Side-chain substitutions in a minibinder against ribosomal protein uL30

The target site poses a problem of mixed chemistry: nonpolar side chains that favor burial lie among charged and polar groups that are costly to strip of water. A binder must cover the former while leaving the latter solvated or suitably paired. The target is large ribosomal subunit protein uL30 from a Thermoproteota archaeon, possibly a single domain of it, and the binder is a helical protein of 79 residues. All structures, and all gains, losses and ties in binding, are computed rather than measured.

Target sequence: MEGNSSDSKVMAVVRIRGIIDARPEVRTTMEMLHLKRKFRATIISNEPAHLGMLSRIKDYSTFGEIDLNTLILLLRKRGELKDGGRLTDEWLAENTEFKGIDELAKAIINGKIKFHKISWLKPYFRLKPPRKGFKRSTKRAWKDKGELGYRGSDINELLRRMI

Starting binder sequence: QEFDEEMRKLMNKVMDLRPALEKNPESTELLNQLKDVLNSKEFKDILKKYPKDSSQYQFAYGMYKANSGFVEKVEKALQ

Predicted starting complex, target first:
């Protein structure tokens, strides 16, 4: 039974291009989203302010509705504590109200807690380049047979290849 | 699946037009293209299809609000 990303209240955003030629507003927006390097990802809410930011960075990033199973994997494999170290079930059970990563992921995906507001967690993920590379151009939008911009639930397949 | 693909196409079209209009705010052509997309049947159908608490609805409606606000700003500046 496949996950249904339509129940997600959050978007995953992945930076996939360098921004050396980008306009200043793109650079500022990437900093505000904690996407200071290529192949970083973050999780944002579907509110108008954040969605307006996506329009500014669409030519350097890709984004879509992350599902619960992908978010669990992302947190387990790439979650980093601000003080250093990996995010683990044991750490969460000992130091927070969460019993483990599954519970944390559910809270994030349901909008109960905002990823950027979690004081002990880095507000971004460091990802690998995708296995098998990019299948499309990194200089064209998804709608034009490229990798950039909004890709809906297809973000989950990309993330899994980058974890 | 059909609506998911239409959703992706529509959102990316809005996100193509918005920066183009920011770069050339005097372009009535770009302004009208953005207004046409925001007011299109396809946009209305997407907002009707998805439950209001879904990620797709929240994304689409958020894009609608952000860009409608921008259109109003540009129209006011062109008077």

The starting binder meets the target with helices 1 and 4. From helix 1, Met7, Arg8, Met11 and Met15 gather around target Tyr150, while Arg8 forms a salt bridge with target Asp154 and Asp16 pairs with target Lys58 and Lys143. From helix 4, Phe59 and Met63 cover target Leu51. Each mutant is made from the running best, initially this design, and compared with it.

Mutant 1. Phe59Ala is predicted to impair binding. The phenylalanine in helix 4 packs against target Met11, Leu51 and Tyr150, whereas the alanine mutant cannot be placed reliably on the target. A methyl group probably leaves too much of this nonpolar patch uncovered, and Phe59 stays.

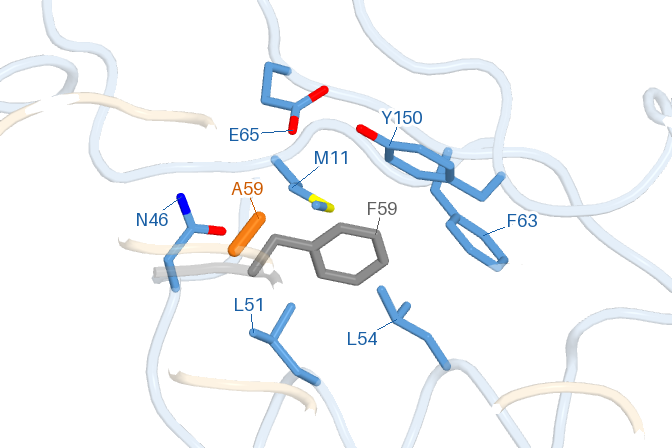
Phe59Ala near target Met11, Leu51 and Tyr150, with the old side chain in gray, the new one in orange and target residues in blue. Each close-up shows one of several predicted models, with close polar atoms joined by dashes; some don't hold up in repeat predictions, and the text doesn't count them.

Mutant 2. With Met7Ile + Arg8His, predicted binding is weaker. Both original helix 1 residues lie against target Tyr150, and the arginine also reaches target Arg151 and Asp154. The mutant's binding mode is uncertain, so the loss cannot be traced to a contact or to either substitution. Neither is kept.

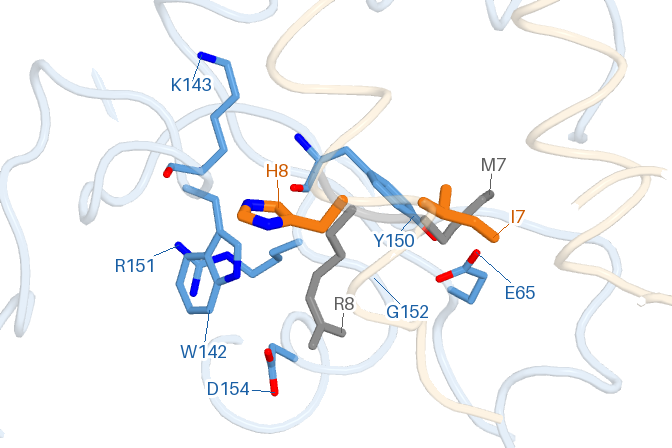
Met7Ile + Arg8His, with the mutant laid onto the earlier design's pose, near target Tyr150, Arg151 and Asp154.

Mutant 3. Gln58Arg + Lys65Gln is predicted to improve binding. In helix 4, Gln58 rests on target Asn46, while the longer arginine hydrogen-bonds to the backbone of target Ser8 and lies along target Lys9, despite their like charges. Position 65 has no persistent contact before or after. The backbone bond is a plausible source of the gain, although the substitutions are not tested apart. Both enter the running best.

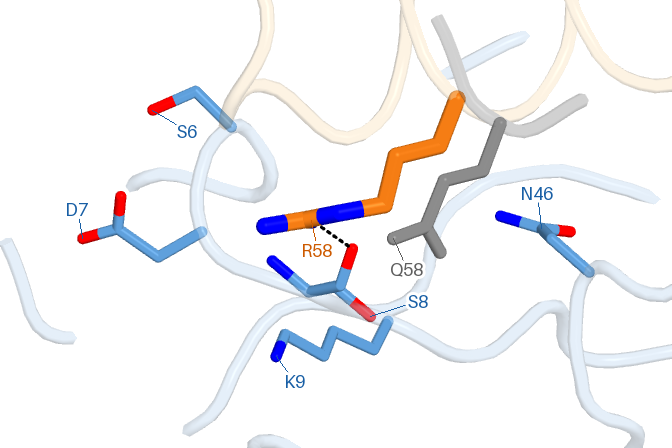
Gln58Arg beside target Ser8, Lys9 and Asn46.

Mutant 4. For Arg8His + Lys23Arg, predicted binding is greatly reduced. In the running best, Arg8 contacts target Trp142, Tyr150 and Arg151, bonds to the Arg151 backbone and pairs with target Asp154. Binder Lys23, further along helix 1, sits against the like-charged target Arg23. No dependable arrangement emerges for the mutant, leaving the cause unresolved, and it is discarded.

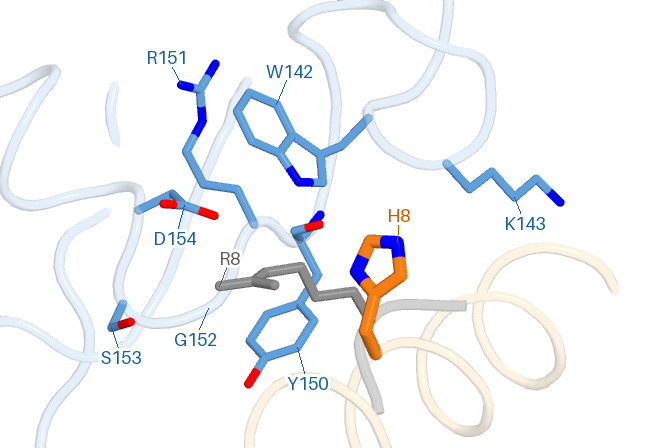
Arg8His near target Trp142, Tyr150, Arg151 and Asp154.

Mutant 5. Lys23Arg + Ala66Tyr gives stronger predicted binding. The new arginine meets target Arg23 much as the lysine does. In helix 4, Ala66 only grazes target Pro48, but tyrosine settles over target Gly52, where the absence of a side chain may leave room for a ring. Binder Phe59 also gains target Leu54, while binder Met15 loses target Tyr150. The contacts point toward the tyrosine without isolating its effect, and both substitutions are carried forward.

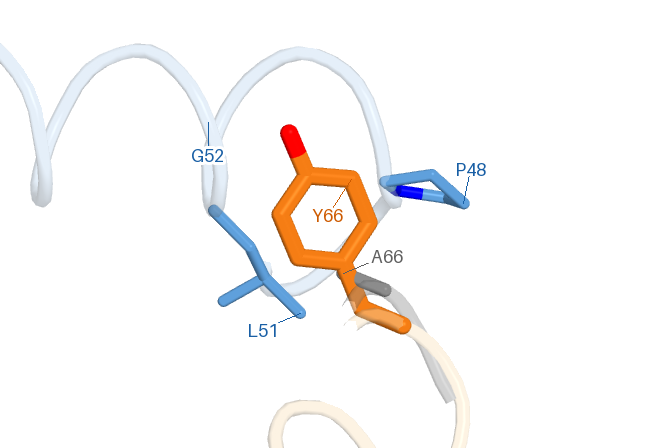
Ala66Tyr beside target Pro48, Leu51 and Gly52.

Mutant 6. Arg8His alone is predicted to impair binding. In this model of the running best, Arg8 contacts only target Tyr150. Histidine keeps that contact and adds target Arg151, while binder Phe59 loses target Leu54. The local contacts do not explain the decline, though the looser packing of Phe59 may contribute. Arg8 is retained.

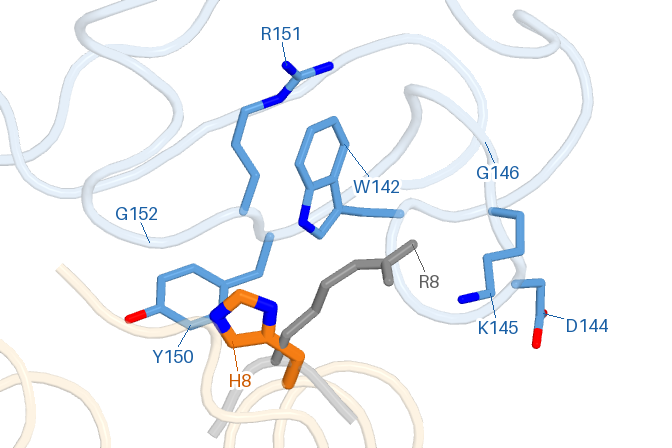
Arg8His beside target Trp142, Tyr150 and Arg151.

Mutant 7. Predicted binding is also weaker with Arg8Glu. Where arginine touches target Tyr150, glutamate additionally packs against target Trp142 and Arg151 and hydrogen-bonds to Trp142. However, it brings a negative charge close to target Asp154, and binder Phe59 again loses target Leu54. These costs may outweigh the added contacts, and the mutant is dropped.

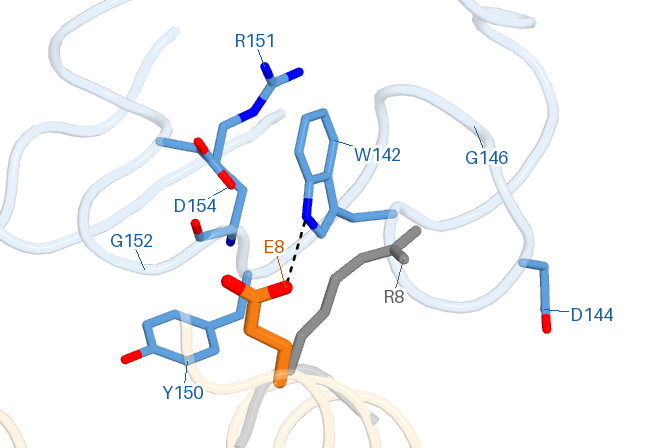
Arg8Glu among target Trp142, Tyr150, Arg151 and Asp154.

Mutant 8. With Arg18Gln, predicted binding is improved. This helix 1 arginine has no lasting contact in the running best, and glutamine merely brushes target Ser55. Elsewhere, binder Glu22 gains a salt bridge with target Arg56, and binder Ser55 bonds to the backbone of target Ser6. Since Arg18 lies near target Arg56 in the starting design, removing its charge may ease repulsion and favor the Glu22 pairing. Gln18 joins the running best.

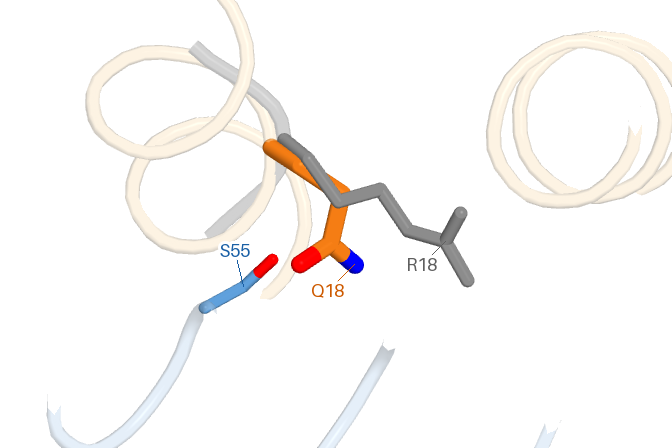
Arg18Gln beside target Ser55.

Mutant 9. Arg8Phe is predicted to impair binding. The ring preserves the arginine's packing against target Trp142, Tyr150 and Arg151, but cannot reproduce its hydrogen bond to the Arg151 backbone or its salt bridge with target Asp154. Binder Asp16 also loses its pairing with target Lys143. Packing alone appears insufficient here, and Arg8 stays.

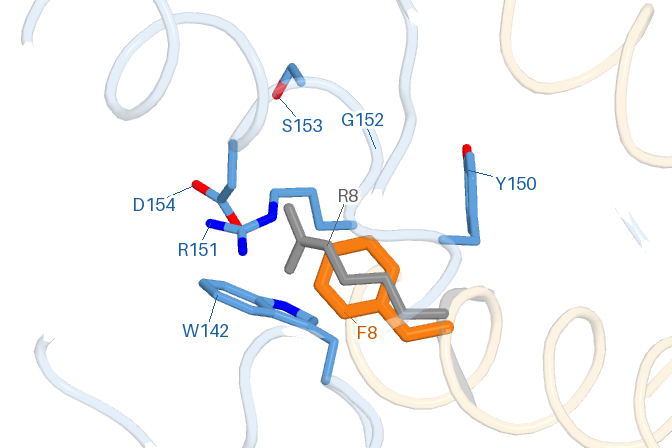
Arg8Phe among target Trp142, Tyr150, Arg151 and Asp154.

Mutant 10. Arg23Asn + Met63Ala leaves predicted binding essentially unchanged. Asparagine removes the like-charge contact with target Arg23, but only skims that residue and target Glu25. Alanine still touches target Leu51, as methionine does. Around them, binder Tyr66 gains target Leu51, and binder Ser55 exchanges bonds to the backbone of target Ser6 and Ser8 for one to target Asn46. Either both substitutions are tolerated or their effects cancel, and the running best stands.

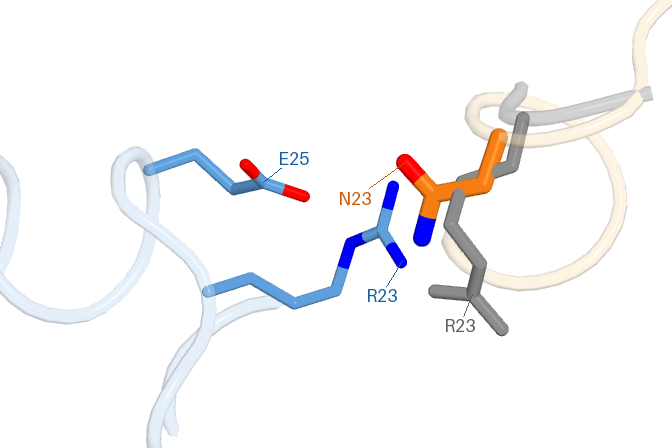
Arg23Asn near target Arg23 and Glu25.

Mutant 11. Glu5Met + Met7Glu makes predicted binding much weaker. Early in helix 1, Glu5 lightly touches target Trp142 and Met7 packs against target Tyr150, but neither replacement holds a contact. Binder Arg8 loses its packing with target Trp142 and Arg151, and new contacts from binder Glu2 and Phe3 apparently fail to compensate. A carboxylate is probably a poor substitute for methionine beside an aromatic ring, although Glu5Met may share the cost. Both are rejected.

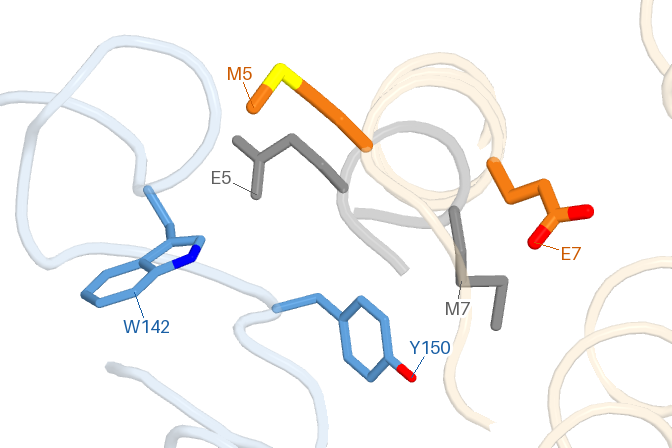
Glu5Met + Met7Glu near target Trp142 and Tyr150.

Mutant 12. Predicted binding is sharply reduced by Glu5Met + Arg23Lys. Methionine again gives up the light contact with target Trp142, and lysine remains near the charge of target Arg23 without packing against it. Binder Arg8 loses target Trp142, binder Lys9 loses target Lys143, and binder Ser55 loses its main-chain bond with target Ser6. Glu5Met is common to this mutant and the previous one, which casts suspicion on it, but it is never tested alone. The running best is unchanged.

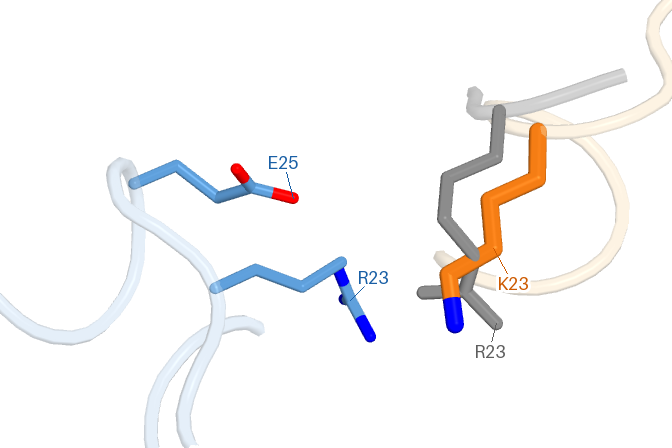
Arg23Lys near target Arg23 and Glu25.

Mutant 13. Pro19Val + Ser55Gly is predicted to improve binding. Valine rests on target Ser55 as proline does, and restores a backbone NH that may regularize helix 1. In helix 4, glycine gives up the serine's other contacts but keeps the main-chain hydrogen bond with target Ser6. Binder Gln18 now bonds to target Ser55 and the backbone of target Gly52, and binder Glu22 packs against target Arg56, although binder Lys9, Asn12 and Met15 shed some packing. A better seating of helix 1 may explain the gain, which belongs to the pair. Both are carried forward.

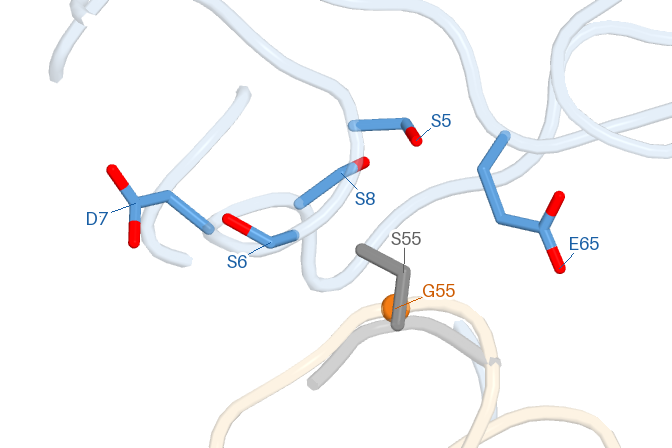
Ser55Gly near target Ser5, Ser6, Ser8 and Glu65.

Mutant 14. With Arg8Leu + Gly62Leu, predicted binding is far weaker. Leu8 packs against target Trp142, Tyr150 and Arg151, but forfeits the arginine's backbone hydrogen bond and its salt bridge with target Asp154. In helix 4, Gly62 scarcely meets target Pro48 and Leu51, whereas leucine contacts both, along with target Asn46 and Glu47. Binder Gln65 loses target Pro48, and binder Asp16 loses its salt bridge with target Lys143. Crowding at position 62 may compound the polar losses at position 8, and neither substitution is kept.

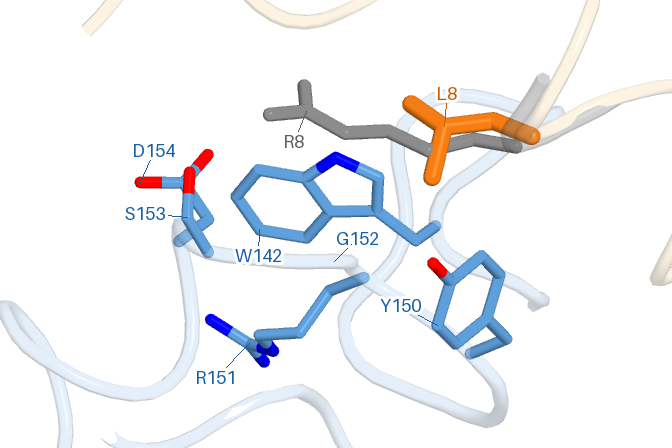
Arg8Leu among target Trp142, Tyr150, Arg151 and Asp154.

Mutant 15. For Arg8His + Met63Ile, predicted binding is stronger. Histidine loses the salt bridge with target Asp154, but still packs against target Tyr150 and Arg151 and hydrogen-bonds to the backbone of Tyr150 in place of Arg151. Isoleucine, like methionine, covers target Leu51. Binder Phe3 gains target Trp142 and Lys143, and binder Met15 regains target Leu54, while binder Met11, Asn12 and Asp16 lose contacts. Because Arg8His alone is unfavorable in an earlier background, the gain may depend on Ile63 or on the intervening substitutions. Both substitutions are kept.

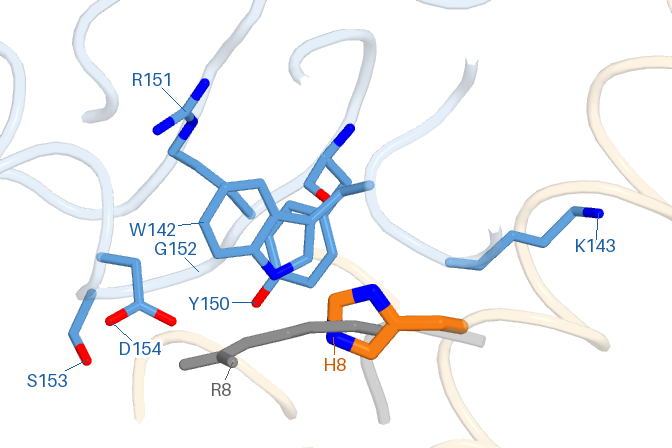
Arg8His near target Trp142, Tyr150, Arg151 and Asp154.

Mutant 15 is the best design overall, with much stronger predicted binding than the start and a confidently modelled interface. It carries Arg8His + Arg18Gln + Pro19Val + Lys23Arg + Ser55Gly + Gln58Arg + Met63Ile + Lys65Gln + Ala66Tyr.

Final binder sequence: QEFDEEMHKLMNKVMDLQVALERNPESTELLNQLKDVLNSKEFKDILKKYPKDSGQYRFAYGIYQYNSGFVEKVEKALQ

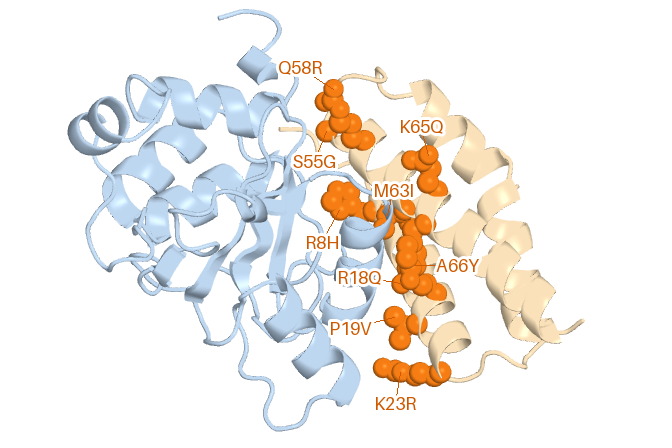
The whole final complex, with the target in pale blue, the binder in pale orange and side chains that differ from the start as orange spheres.

The predictions favor a binder that covers the target's nonpolar center, formed by Met11, Leu51, Leu54, Phe63 and Tyr150. This calls for a large aromatic residue at binder position 59, supported in the models by methionines at 7 and 15 and an aliphatic residue at 63. Around that center, they favor neutral glutamine at 18 and acidic residues at 16 and 22, facing target Lys58 and Arg56. Arg58 reaching the target backbone, Tyr66 over target Gly52, and Val19 with Gly55 also appear favorable, though each is supported only as part of a pair.

Binder position 8 appears to need a side chain that both packs against target Tyr150 and donates a hydrogen bond to the nearby backbone: arginine, or histidine only in the final context. The predictions argue against glutamate or phenylalanine there, alanine at 59 and arginine at 18. With less certainty, they also disfavor methionine at 5, glutamate at 7 and leucine at 8 or 62.